Mutational analysis of a nanobody designed against an insect peptidylprolyl isomerase

The target was a peptidylprolyl isomerase from Pterygota: MVKKTLQGGVAIEDLKIGNGPVAKPGRMVSVYYIGRLKQNNKSFDSTQQGPGFKFRLGSNEVIKGWDLGVAGMKVGGKRKIVCPPHMAYGSKGSPPVIPPNSTLVFEVELKGVN

The starting nanobody, numbered sequentially along its chain, was: QVQLVESGGGSVQAGGSLRLSCAASGSTISRLTMGWYRQAPGKQRELVAAISSLGITYYADFVKGRFTISRDNAKNTVYLQMNSLKPEDTAVYYCKASDLRYSADNDKYPYWGQGTQVTVSS

Folding the sequences together gives this model.
Amino acid sequence: MVKKTLQGGVAIEDLKIGNGPVAKPGRMVSVYYIGRLKQNNKSFDSTQQGPGFKFRLGSNEVIKGWDLGVAGMKVGGKRKIVCPPHMAYGSKGSPPVIPPNSTLVFEVELKGVN
Amino acid sequence: QVQLVESGGGSVQAGGSLRLSCAASGSTISRLTMGWYRQAPGKQRELVAAISSLGITYYADFVKGRFTISRDNAKNTVYLQMNSLKPEDTAVYYCKASDLRYSADNDKYPYWGQGTQVTVSS
């Protein structure tokens, strides 16, 4: 799949293109995901069961890298999203789990769009 | 939203043990990072221990194996088992809930409890 770099240096790579509705800003989306620290590839969080994690796309509810990186996915799709620190938790991080200046790597599956 | 109530604090002699509990309501904790922080008089609040949504534990260096954080998602409760207590451990202990899915600019998280006093006498 073709890798793309979005605004702010957010990198995306579609692992699977979905056939369902498109995730557009303003819509409620539901996702499965695994998040890892790039520096050591250790998982720090995931949701892989149940109704998924729901949020309003494009509303600054989630980290900036997700608002950019999830947009344009189709339901049933899987996408790798690489978020540099300023598109994630920045110089503060979220200690102790996310160190300062961490690049985060996500694999995201779009489960629904409302 | 999430409400956190700590319990299990009290007075104990040096070398003793206490088990702190943090009961959550308003949301399940299974998806949250849960932590214990403490604040002694005149000092800044500091991390004691945290446990991620994946069960990965983190401890401050001063703990040195004396404390164990655990979670019971079925009871929606997080624990801090405190062994070999020292007078230096005297502080108010606070439970913290955070959700790494939300941005730092989101004001839903973190949530803090009101704290429970731990006093260790020599």

All structures and binding effects described here were computed, and experiments would be needed to confirm them.

1. The first candidate changed Ala104 to Ser in the nanobody's CDR3, where the alanine had no persistent contact with the target. Predicted affinity was essentially unchanged, and the starting design remained the running best. The serine only grazed target Tyr89, so its added hydroxyl apparently found no useful partner.

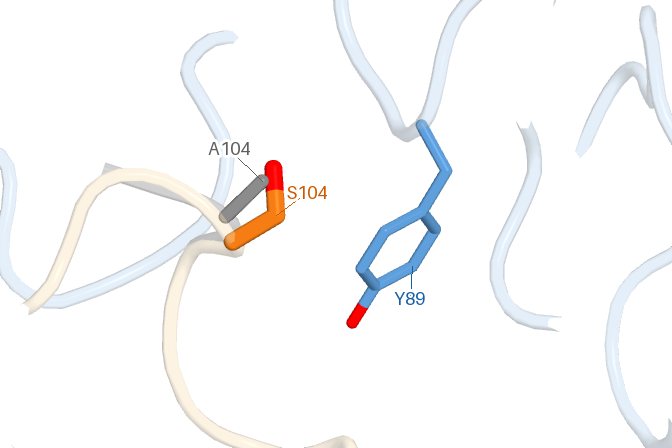
Ala104 to Ser beside target Tyr89, with the old side chain in gray, the new one in orange and target residues in blue. The close-ups each come from a single predicted structure, whose polar contacts are dashed; the description keeps to bonds found in a majority of the models.

2. Tyr102 in CDR3, which lay against target Phe53 and Glu61 and hydrogen-bonded through its backbone to target Tyr89, was mutated to Trp. The mutation had little effect on predicted binding and was not retained. Tryptophan kept the same packing partners without the backbone bond, suggesting that the site accommodated a larger ring but offered no net reward for it.

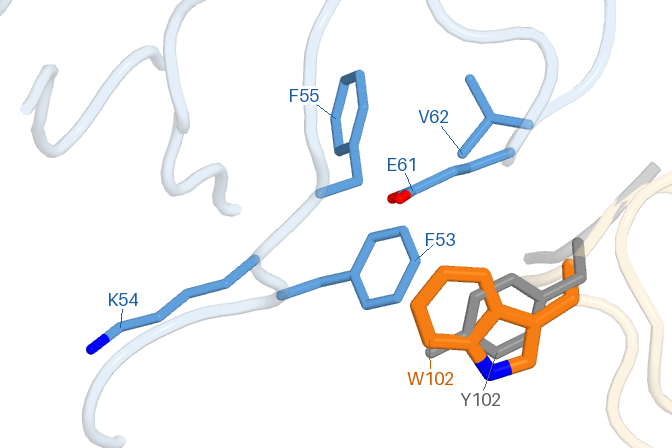
Tyr102 to Trp, with target Phe53, Glu61 and Val62.

3. In CDR2, Ile56, which made only slight contact with target Ser43, was changed to Asp. This mutation was predicted to boost binding, and the candidate became the running best. The aspartate settled against target Lys42, while nanobody Ala104 gained contact with target Tyr89. A carboxylate plausibly suited the positively charged lysine better than a hydrocarbon did, although no salt bridge was seen.

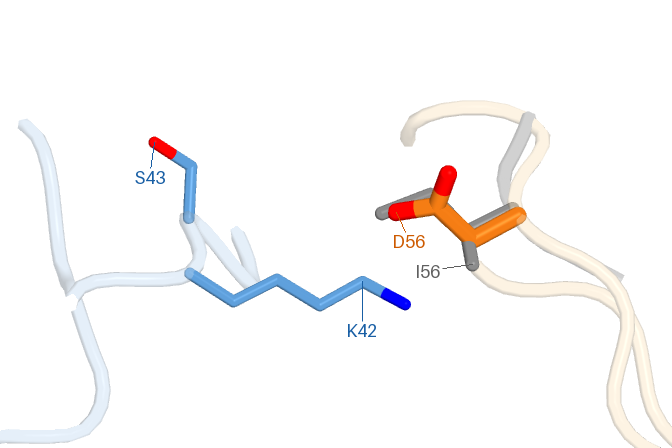
Ile56 to Asp, with target Lys42 and Ser43.

4. The next candidate changed Tyr58 to Glu, replacing a CDR2 ring that rested on target Pro96 and Val97. Predicted affinity was far lower, and the mutation was discarded. The complex could not be modelled reliably, so no new contacts could be assigned. Aromatic rings stack well on proline, and the loss of that broad face was a likely cause.

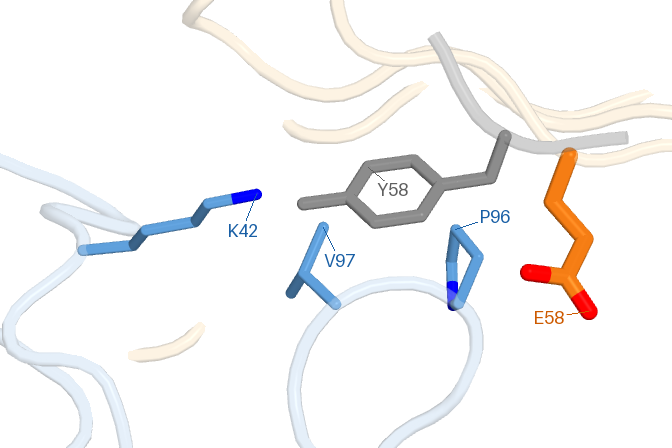
Tyr58 to Glu, with target Lys42, Pro96 and Val97.

5. Asp56, lying against target Lys42, was mutated to Leu. The change was predicted to diminish binding, so aspartate stayed. Like the original isoleucine, leucine merely brushed target Ser43, supporting a preference for an acidic side chain over a hydrophobic one. Elsewhere, nanobody Arg31 lost its hydrogen bond to target Tyr33, Ala104 left target Tyr89, and nanobody Asp99 approached the similarly charged target Asp45. New contacts from nanobody Arg101 and Asn106 evidently did not compensate.

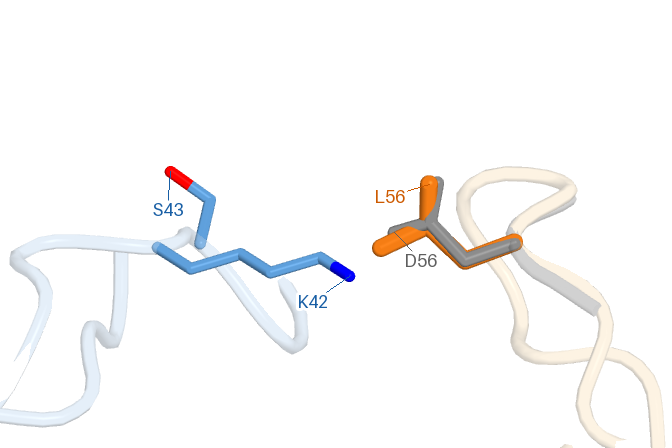
Asp56 to Leu, with target Lys42 and Ser43.

6. Tyr58 to Met placed a flexible, nonpolar chain where the ring had covered target Pro96 and Val97. Predicted affinity fell steeply, and the running best stood. Again no dependable binding geometry emerged. Because methionine is uncharged, the earlier result with glutamate was probably not due to charge alone, and hydrophobicity seemed insufficient without the ring's shape.

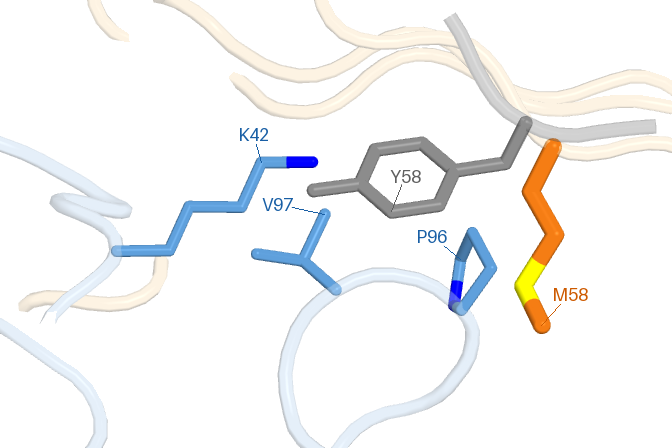
Tyr58 to Met, with target Lys42, Pro96 and Val97.

7. Ser53 in CDR2, a hydrogen-bond partner of target Asp45, was changed to Tyr. The candidate had lower predicted affinity and was set aside. Tyrosine still bonded to Asp45 and also lay against it, but neighbouring nanobody Leu54 lost target Ser43 and Phe44. Framework Leu47 shifted from target Pro96 to Pro95, while nanobody Ser52 and Asp56 met target Pro96 and Val97, respectively. The bulky ring appeared to have displaced CDR2 from a better fit.

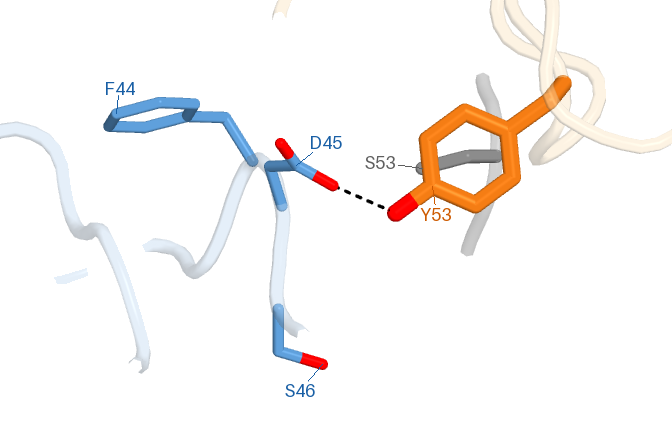
Ser53 to Tyr, with target Phe44, Asp45 and Ser46.

8. This candidate combined Arg31 to Gln in CDR1 with Ser98 to Thr in CDR3. The arginine had formed a salt bridge with target Asp45 and hydrogen bonds with Tyr33, Thr47 and the Ser46 backbone, whereas the serine had no lasting contact. Predicted affinity was higher, and both mutations entered the running best. Gln31 kept only the bonds to Ser46 and Thr47, Thr98 lightly touched target Ser94, and nanobody Arg101 came to rest on target Tyr33. The salt bridge thus seemed dispensable, but the gain could not be assigned to either mutation alone.

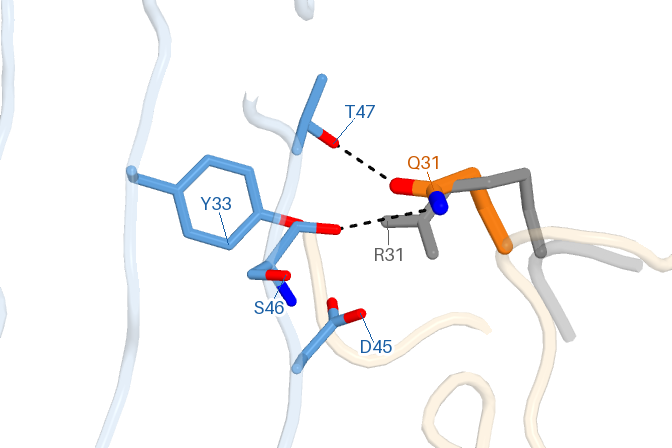
Arg31 to Gln, with target Tyr33, Asp45, Ser46 and Thr47.

9. Tyr58 to Leu was paired with Leu100 to Ala in CDR3. The tyrosine had covered target Pro96 and Val97, while Leu100 had nestled against target Val97 and Ile98 and bonded through its backbone to Tyr89. Together the mutations were predicted to diminish binding severely, and neither was kept. The nanobody's placement was too uncertain for contacts to be read. Both changes removed nonpolar surface facing the same target loop, although losing Tyr58 might have been enough by itself.

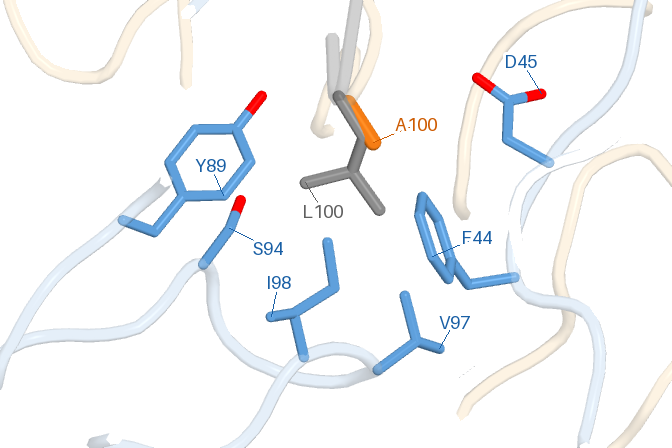
Leu100 to Ala, with target Tyr89, Val97 and Ile98.

10. Tyr58 to Gln substituted a neutral amide for the ring over target Pro96 and Val97. Much lower affinity was predicted, and tyrosine was retained. Glutamine touched Pro96 and hydrogen-bonded to its backbone, but did not reach Val97. The new polar bond was apparently a poor exchange for broad aromatic packing.

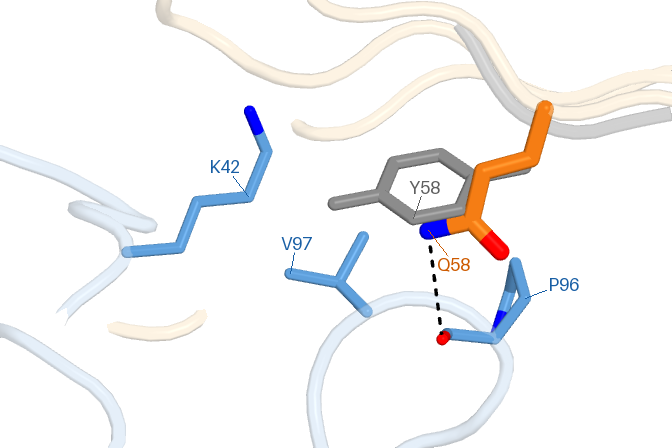
Tyr58 to Gln, with target Lys42, Pro96 and Val97.

11. Ala50, a CDR2 residue in contact with target Pro96, was mutated to Val. Predicted binding stayed about level, leaving the running best unchanged. Valine met the same proline and found no further partner, which suggested that the extra methyl groups fitted but added little.

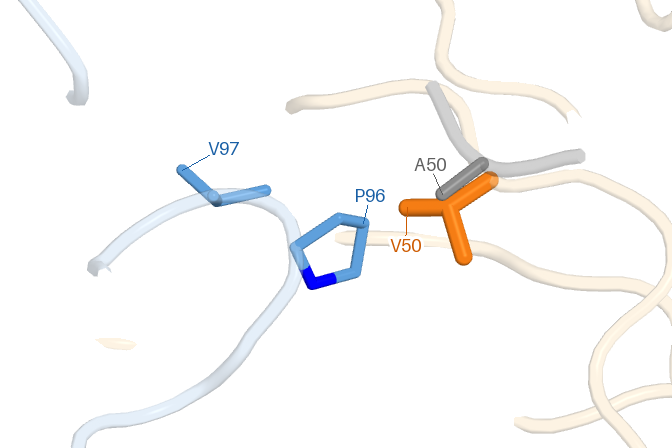
Ala50 to Val, with target Pro96 and Val97.

12. Tyr102 to Phe removed the hydroxyl from the residue that lay against target Phe53 and Glu61 and bonded through its backbone to Tyr89. No appreciable change in affinity was predicted, and the mutation was not adopted. Phenylalanine preserved the Phe53 contact and the backbone bond but lost Glu61. Packing against Phe53, shared by tyrosine, tryptophan and phenylalanine, was probably this side chain's main contribution.

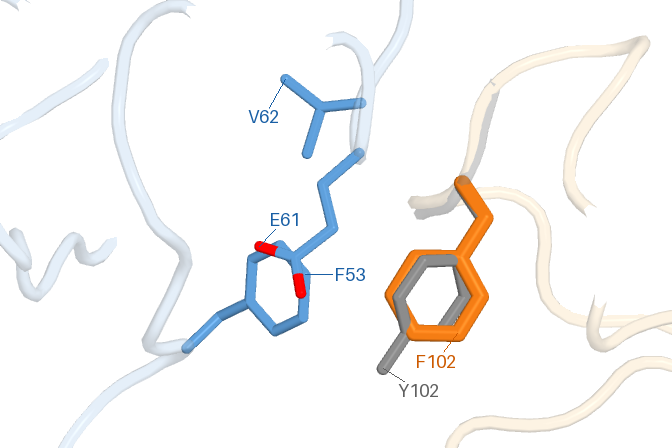
Tyr102 to Phe, with target Phe53, Glu61 and Val62.

13. Pro110, a CDR3 residue with no regular target contact, was changed to Ser. The mutation was predicted to boost binding and was carried into the running best. Serine also stayed clear of the target, but adjacent Tyr109 now lay against target Tyr89 and hydrogen-bonded to Ser94, and nanobody Ser103 reached target Ile63. The effect was presumably indirect: proline restricts the backbone, and replacing it may have let CDR3 settle more closely on the target.

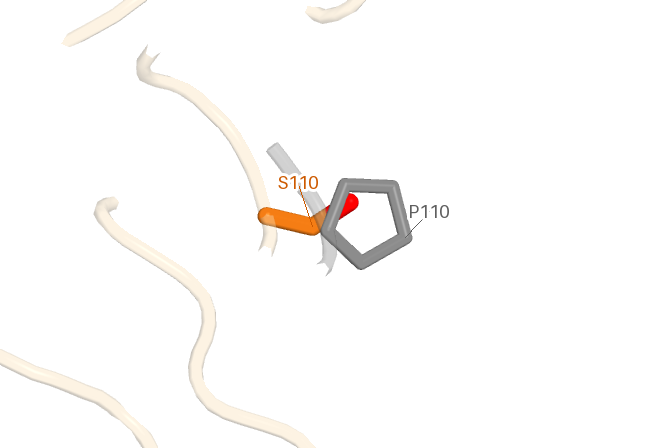
Pro110 to Ser, with no target residue near enough to be drawn.

14. Gln31, hydrogen-bonded to target Thr47 and the Ser46 backbone, was mutated to Glu. Predicted affinity dropped sharply, so glutamine remained. Glutamate lost those bonds and only skimmed target Asp45 and Thr47. In CDR3, Ser103 lost target Asn60 and Ile63, and Tyr109 slipped off target Tyr89. Unlike arginine and glutamine, glutamate cannot normally donate a side-chain hydrogen bond, and its charge was probably repelled by Asp45.

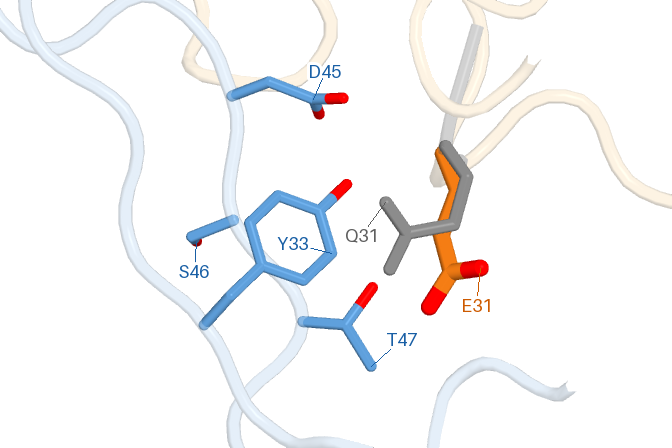
Gln31 to Glu, with target Tyr33, Asp45, Ser46 and Thr47.

15. Leu100 to Ile and Ser103 to Asp were introduced together in CDR3. The leucine had engaged target Val97, Ile98 and Tyr89, while the serine had bonded to the backbones of target Asn60 and Glu61 and touched Val62 and Ile63. The pair was predicted to diminish binding greatly and was dropped. Ile100 kept the backbone bond to Tyr89 but packed against target Phe44 instead, and Asp103 kept only its backbone bond to Glu61. Nanobody Tyr102 and Tyr109 also lost their contacts with the target's Tyr89 and Ser94 region. Altered branching at position 100 or a negative charge near Glu61 could have been responsible, and the two were not separated.

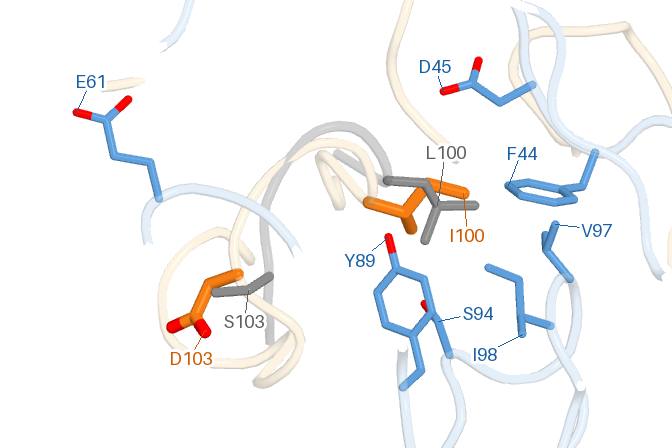
Leu100 to Ile and Ser103 to Asp, with target Phe44, Glu61, Tyr89, Val97 and Ile98.

16. Tyr58 to Val put a short, branched side chain in place of the ring spanning target Pro96 and Val97. This candidate had markedly lower predicted affinity and did not replace the running best. Valine touched Pro96 but not Val97, and nanobody Ser103 lost its bond to the target Asn60 backbone. As with the other replacements, a smaller, nonaromatic side chain seemed unable to cover this surface.

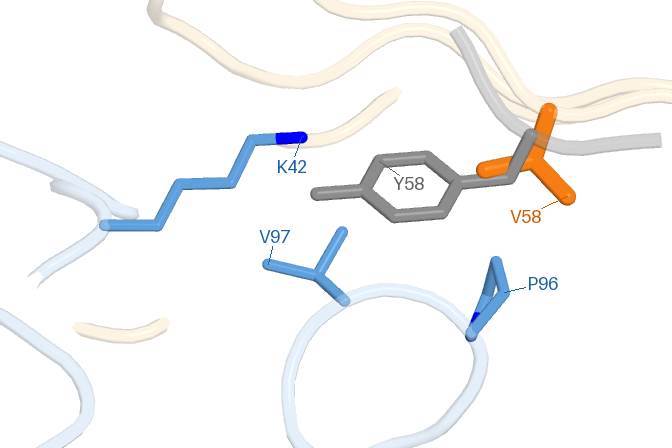
Tyr58 to Val, with target Lys42, Pro96 and Val97.

The best design overall was candidate 13, which carried Arg31 to Gln, Ile56 to Asp, Ser98 to Thr and Pro110 to Ser. Its interface was modelled with confidence, and its predicted affinity was far higher than that of the starting nanobody.

Its sequence was: QVQLVESGGGSVQAGGSLRLSCAASGSTISQLTMGWYRQAPGKQRELVAAISSLGDTYYADFVKGRFTISRDNAKNTVYLQMNSLKPEDTAVYYCKATDLRYSADNDKYSYWGQGTQVTVSS

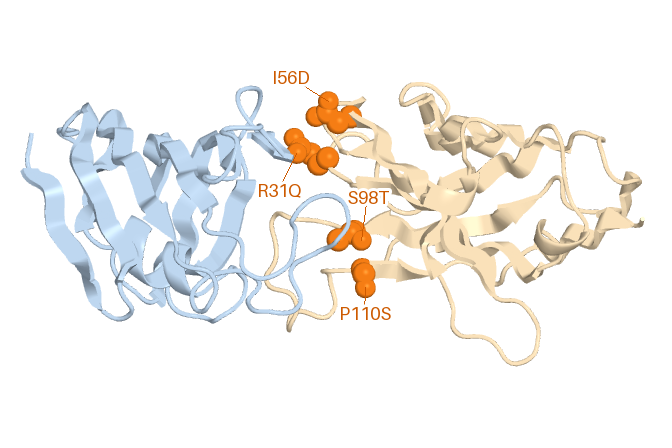
The final complex, with the target in pale blue, the nanobody in pale orange and the side chains that differ from the start as orange spheres.

Overall, the predictions favored broad nonpolar cover of target Pro96, Val97 and Ile98, supplied by nanobody Tyr58 and Leu100 with support from Leu47 and Ala50. Every candidate lacking Tyr58 fared much worse, although no other aromatic residue was tried there. Target Phe53 accepted any of the tested aromatic rings at position 102, with nanobody Arg101 alongside. Around target Asp45, the predictions favored a hydrogen-bond donor at position 31, a small serine at 53 that preserved the packing of Leu54, and an aspartate at 56 facing target Lys42. In CDR3, they favored keeping Ser103 against target Asn60 to Ile63, and serine over proline at 110, which apparently let Tyr109 engage target Tyr89 and Ser94.

The changes to avoid, on these predictions, were a nonaromatic residue at nanobody position 58, negative charge at 31, a bulky ring at 53, an aliphatic side chain at 56, and the combination of Ile100 with Asp103.